Scientist: The target is a carrier domain-containing protein from Nonomuraea.

Target sequence: MTETPFPATTATERADRIAIEHPYVLAAASFDHRGEFAIAVVPELYACAVEIREHLWQAMGADAPTLVALVDELPDGDEALSDAVSVLDDGVLSRYVEAGGETERLLQRIVAECVEADRVGVLDDFIDLGGDSLSVVKVSALIRARLGADLSLEAVFDASTVRDLALLVEQAKRG

Starting minibinder: SELLDALVEAAFDILSAIDYETSGEHNRGNIDPRATDEERAALVARWEERFEAYKVRLRARIRAYLRELLS

Folding the sequences together gives this model.
Amino acid sequence: MTETPFPATTATERADRIAIEHPYVLAAASFDHRGEFAIAVVPELYACAVEIREHLWQAMGADAPTLVALVDELPDGDEALSDAVSVLDDGVLSRYVEAGGETERLLQRIVAECVEADRVGVLDDFIDLGGDSLSVVKVSALIRARLGADLSLEAVFDASTVRDLALLVEQAKRG
Amino acid sequence: SELLDALVEAAFDILSAIDYETSGEHNRGNIDPRATDEERAALVARWEERFEAYKVRLRARIRAYLRELLS
């Protein structure tokens, strides 16, 4: 019987190596987080979880860890890592989250185009994906052109994610 | 082309100022509260240097966008 918490696959070794190669990663450890392929990362300043997640996805595709967690330190073993990660705020965790409906799907495409990202999860922060003020201008223009909603630049800036932006777009449609 | 250059510079001045304010707050929010004053100063200096490189790219992106809109 194989040990479930024993990460002996080439995917775990590859993920750790690719993560360490990122300039903002000080240490990394893949682990089994309650059946999920996860990686805990000790970041340098300015690191964000979604940037590291996408770095891994670009290199590994579907083989990449599905959960990235930023931690202060790496305790030994899968159980200790899972315990540490289970109490973290959502702000230091990242999973790719698919669109839950048509408005979110349309906004995913708009945001991905404007920040020049291959993909955008609906909980991904625009700034963390490389978005900036010009991206916000473009997002606002495309929301108006394609969805018929007039959102202020400040509102788009403050929303930060596709999910929150979808809420604003739905509110604008209702008047 | 002189009109395009003027629009690029006006947009760049506005957008880079917004990005400086917004990005500075975002990155300062990510600073480990246990960092020493020296570590904090070094990280801010690194961010400032990265922001200068970013401004070069922003100008080019603004020009590309405005050219597309005016085509």

Colleague: All structures and outcomes here are computed predictions, and none has been confirmed by experiment.

Scientist: What do the binder replacements L15R, R50A and Y65L do together?

Colleague: They are predicted to be severely damaging. L15, in the first helix, rests against the target's S133 and L134. In the second helix, R50 hydrogen-bonds to target Y24 and Y65 leans on target K138. The variant cannot be placed reliably, so its contacts are unknown, though a charge beside L134 may be costly.

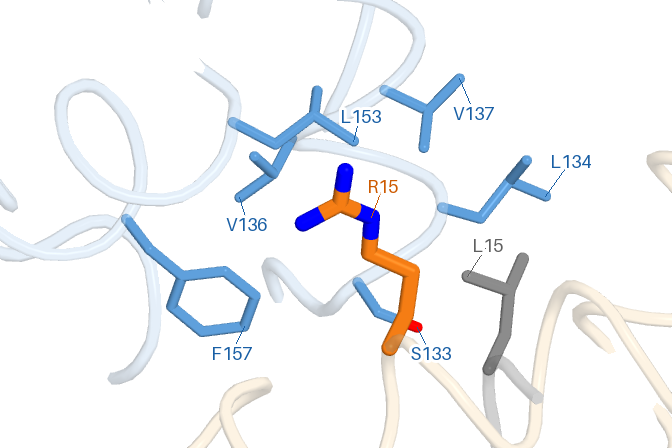
L15R on the earlier pose near S133 and L134, with the old side chain gray, the new one orange and target residues blue. Throughout, dashed lines are the polar contacts of just the one model drawn; the discussion ignores those that don't recur across predictions.

Scientist: And D19N alone?

Colleague: Predicted binding suffers greatly. D19, in the first helix, hydrogen-bonds to the side chain and backbone of target S133, despite the like charge of target D132 nearby. Asparagine removes that repulsion, yet no dependable pose emerges. The charged carboxylate may be the better hydrogen-bond acceptor here.

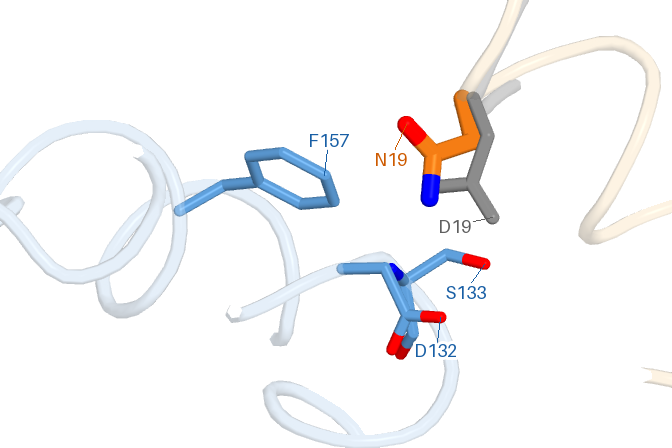
D19N on the earlier pose, beside target D132 and S133.

Scientist: How does R46N fare?

Colleague: It underperforms badly in silico. The binder's R46, in the second helix, forms a salt bridge with target E44, which short, neutral asparagine cannot reproduce. That loss may matter in this design, but the variant's placement is too uncertain to tell.

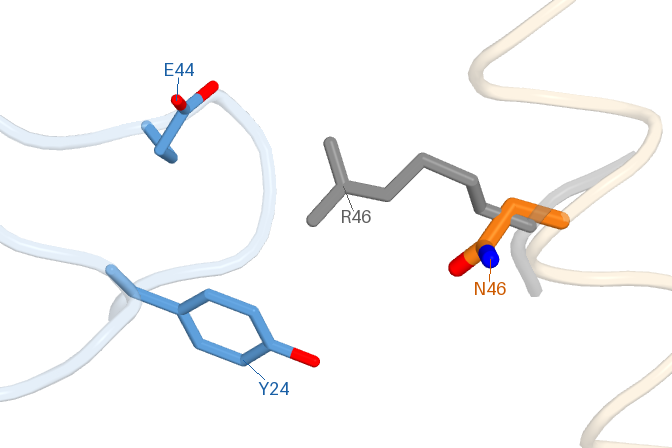
R46N with target Y24 and E44.

Scientist: What about I18T, R50F and Y54F?

Colleague: The trio is predicted to impair binding sharply. I18, in the first helix, touches target S133 and F157, and threonine is smaller and more polar. The phenylalanines lack the groups with which R50 and Y54 hydrogen-bond to target Y24 and D132. Without a trustworthy pose, the blame cannot be divided.

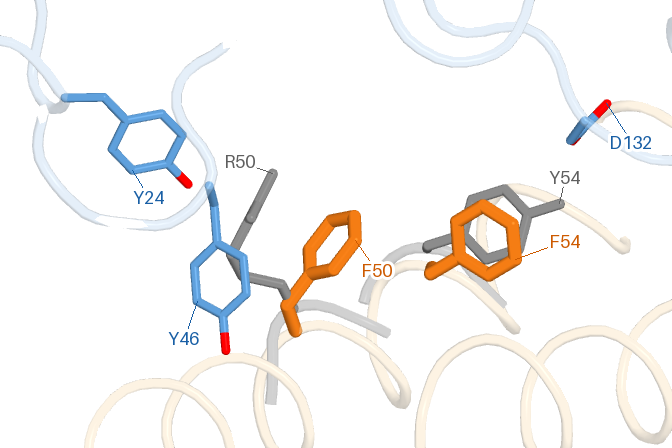
R50F and Y54F on the earlier pose, near target Y24, Y46 and D132.

Scientist: Suppose the binder takes T22Y, N27F and L58R.

Colleague: That trial falls far below the baseline in silico. In the first helix, T22 meets target F157 and N27 meets target Y46, while L58 in the second lies against target L134. The new arrangement is unresolved. Added bulk or a charge against leucine could be responsible.

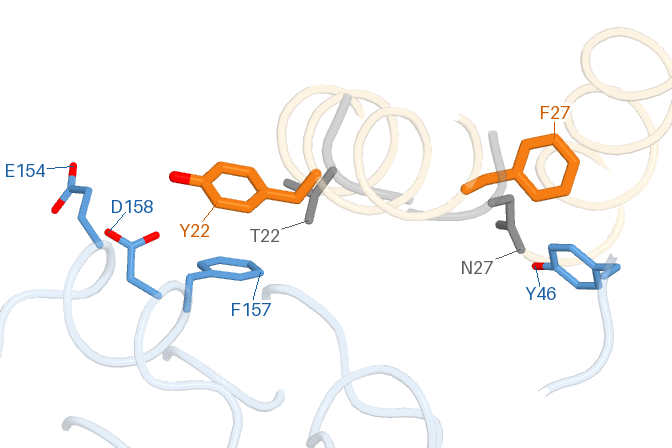
T22Y and N27F near target F157 and Y46.

Scientist: What comes of N30R, E39Q and R67E?

Colleague: They are predicted to be advantageous, and all three enter the baseline. N30, at the end of the first helix, only grazes target L45 and A47, whereas arginine reaches target D128 for a salt bridge. Positions 39 and 67, in the second helix, make no lasting target contact before or after. The bridge plausibly outweighs a new approach between like charges, binder D32 and target D72, but its effect is not isolated.

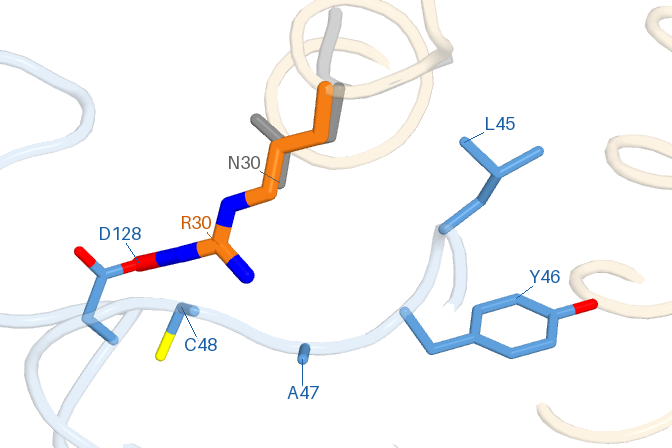
N30R with target L45, A47 and D128.

Scientist: From there, what about D19E, R46K and R61S?

Colleague: This set underperforms in silico. The longer E19 keeps the hydrogen bond to target S133's backbone but loses the one to its side chain. R61, in the second helix, forms a salt bridge with target D132 and rests on L134; serine gives up the bridge and hardly reaches L134. K46 loses what is now only a faint touch on target E44.

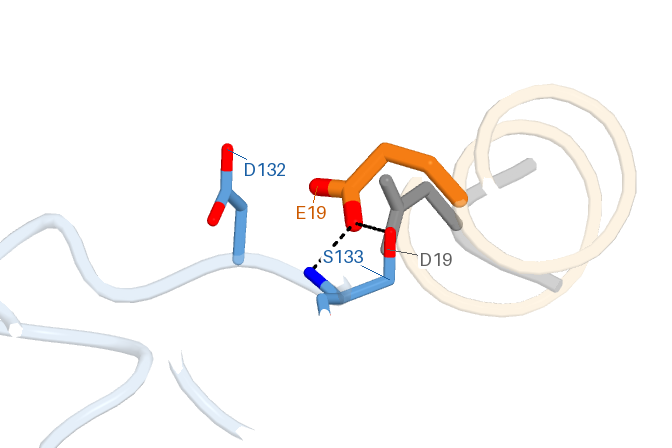
D19E beside target D132 and S133.

Scientist: And D19E with Y54K and R61I?

Colleague: A large loss of binding is predicted, with no credible pose. Y54 and R61 both hold target D132. Isoleucine cannot pair with that carboxylate, and lysine, though positive, lacks tyrosine's ring and reach. Disturbing both partners may be too much.

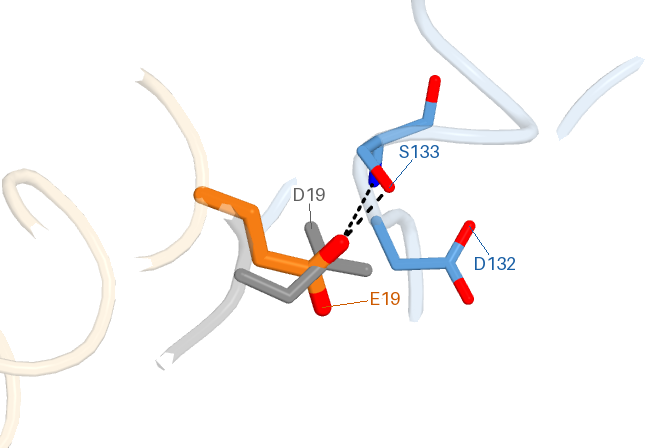
D19E with target D132 and S133.

Scientist: What does R46I do alone?

Colleague: It is predicted to be tolerated, scarcely changing the result, so the baseline keeps arginine. Isoleucine makes no stable target contact, but R46 is already only brushing target E44. This baseline seems to depend less on that position than the starting design does.

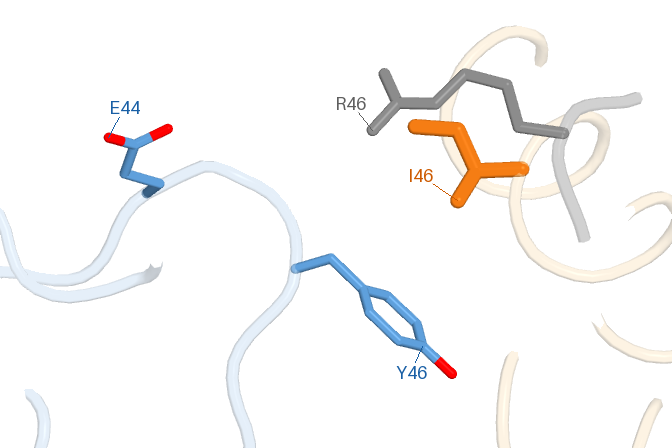
R46I near target E44 and Y46.

Scientist: How about L15E, R46V and R61L?

Colleague: They are predicted to be highly damaging, and the binder's position becomes uncertain. L15E would put an acid by the target's nonpolar L134 and acidic D132, while R61L removes the countercharge to D132. Both are likelier causes than valine at the lightly engaged position 46.

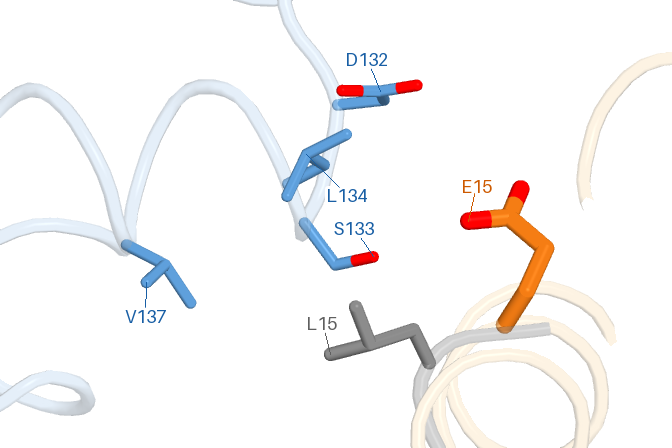
L15E on the earlier pose, near target D132, S133 and L134.

Scientist: And L15Y, D19L and I62M?

Colleague: In silico, these underperform by a wide margin. Leucine cannot make D19's side-chain hydrogen bonds to target S133, and tyrosine adds bulk next to it. I62, in the second helix, only skims target L134. No reliable pose shows which replacement matters most.

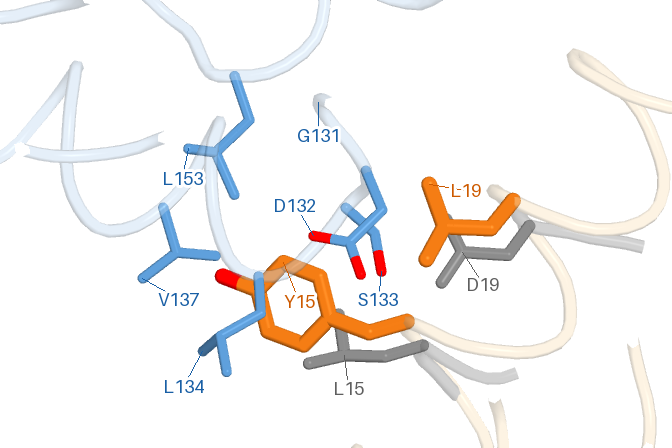
L15Y and D19L on the earlier pose, around target S133 and L134.

Scientist: What happens with I18M, R46A and R61T?

Colleague: They are predicted to impair binding greatly. M18 keeps target F157 but leaves S133, and A46 is out of contact. T61 touches target L134 and V137 but forfeits the D132 salt bridge. The binder shifts: L15 trades target L134 for L153, Y54 gains target S133 and L134, and H26 leaves target I127. The new contacts apparently fail to compensate.

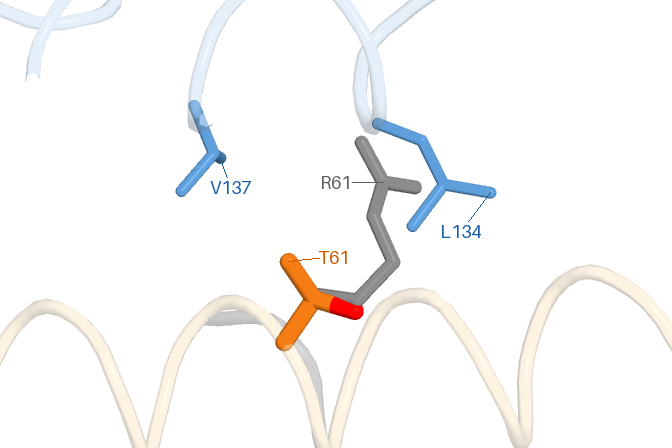
R61T near target L134 and V137, with the old binder laid onto the new pose.

Scientist: What of T22Y, H26R and R61I?

Colleague: The prediction is again strongly damaging, with the pose undetermined. H26, in the first helix, lies against target I127 and hydrogen-bonds to D128, a fit that flexible arginine may not match. However, the R61 salt bridge also goes, and tyrosine may crowd T22's spot near target I127 and F157.

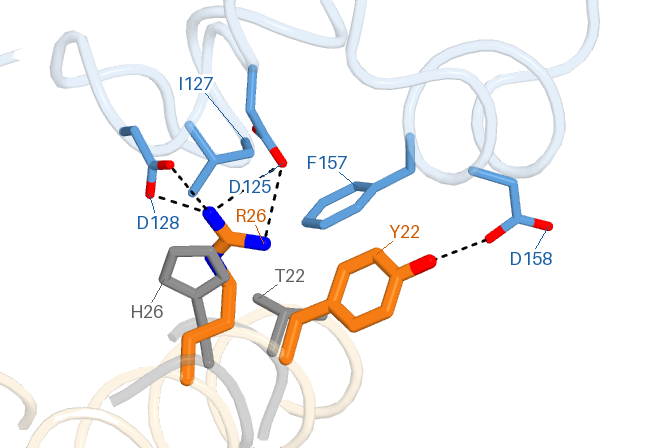
H26R and T22Y near target I127, D128 and F157.

Scientist: And L15V, H26K and L43M?

Colleague: The variant does far worse in silico and has no convincing placement. Valine shortens L15's reach toward target L134, lysine removes H26's ring from target I127, and methionine alters the second helix where L43 meets target L45. Keeping a similar chemical character seems insufficient.

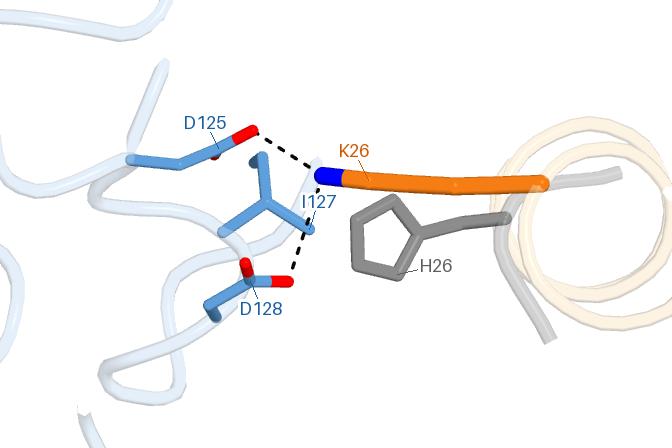
H26K among target D125, I127 and D128.

Scientist: How do L15Y, R46A and R50K compare?

Colleague: They are predicted to weaken binding considerably. Y15 still touches target S133 and L134, but L15's backbone hydrogen bond to S133 disappears, as does binder L58's contact with L134. K50 exchanges contact with target Y46 for a hydrogen bond to Y24, and A46 stays clear of the target. The bulky tyrosine may disturb the fit, although it is not tested alone.

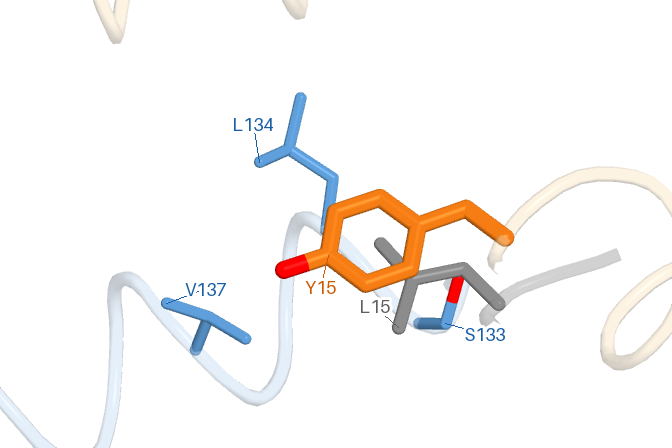
L15Y against target S133, L134 and V137.

Scientist: What about N27F by itself?

Colleague: It outperforms in silico and joins the baseline. N27 makes only glancing contact with target Y46, while phenylalanine settles against it, plausibly because aromatic rings share a broad nonpolar surface. In the binder's loop, A35 gains contact with target L45, and D32 is no longer close to the like charge of target D72. The earlier loss involving N27F may therefore reflect its companions or that earlier baseline.

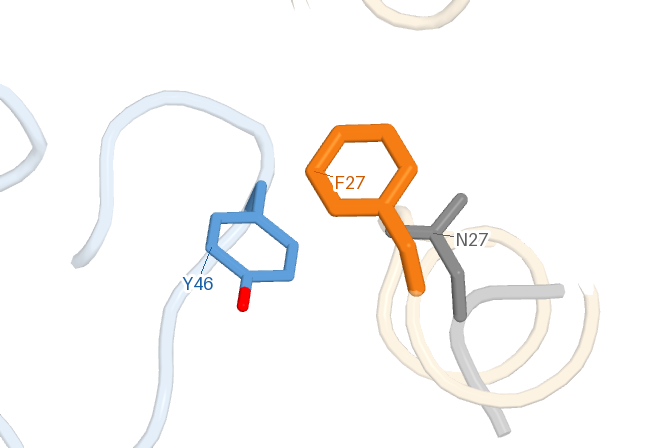
N27F beside target Y46.

Scientist: And S23G, D32H and R46E?

Colleague: Together they are predicted to improve binding, and all are kept. H32 preserves the loop's backbone hydrogen bond and side-chain contact with target L45, and adds a hydrogen bond to D72, which suits histidine better than another acid. Binder R34 gives up its D72 salt bridge for target L45 and the backbone of P43. G23, in the first helix, and E46 shed faint contacts with target I127 and Y24, respectively. H32 is a plausible contributor, but is not isolated.

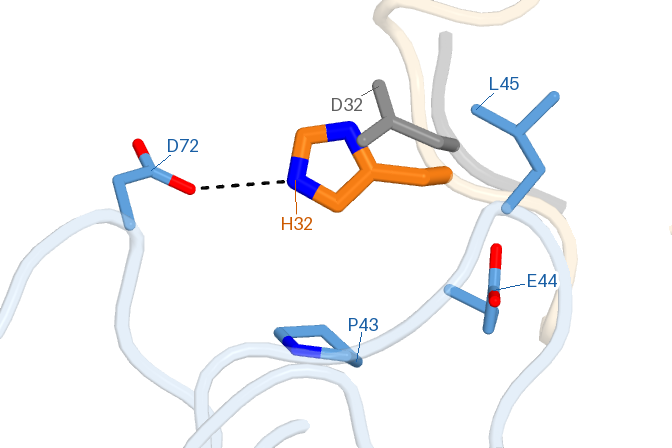
D32H near target L45 and D72.

Scientist: Which design is best overall?

Colleague: The one carrying S23G, N27F, N30R, D32H, E39Q, R46E and R67E. It far outperforms the start in silico, with a confidently predicted interface.

Final sequence: SELLDALVEAAFDILSAIDYETGGEHFRGRIHPRATDEQRAALVAEWEERFEAYKVRLRARIRAYLEELLS

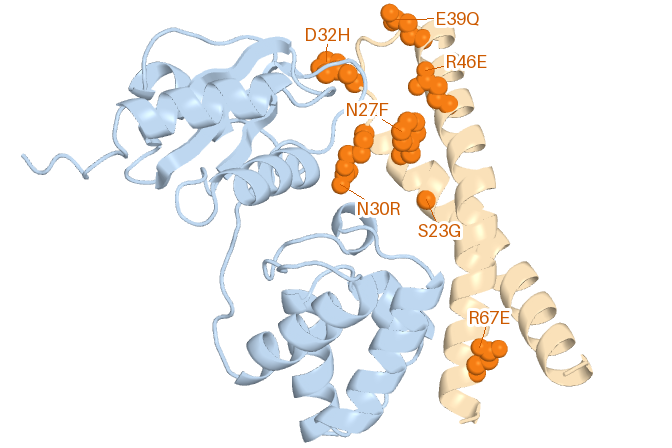
The final complex, with the target pale blue, the binder pale orange and side chains differing from the start as orange spheres.

Scientist: So what does this target want from a binder?

Colleague: The predictions favor keeping nonpolar L15 and I18 against the target's S133, L134 and F157, with aspartate at 19 hydrogen-bonding to S133. They also favor Y54 and R61 engaging target D132, and H26 and R30 engaging target D128. An aromatic ring at 27 suits target Y46, and histidine at 32 suits target D72 while the loop lies along L45. Position 46 appears permissive once R30 and its companions are present.

The predictions argue against replacing D19, even with asparagine, putting charge or bulk at 15, or removing the R61 salt bridge. Of those warnings, only D19N rests on a single replacement.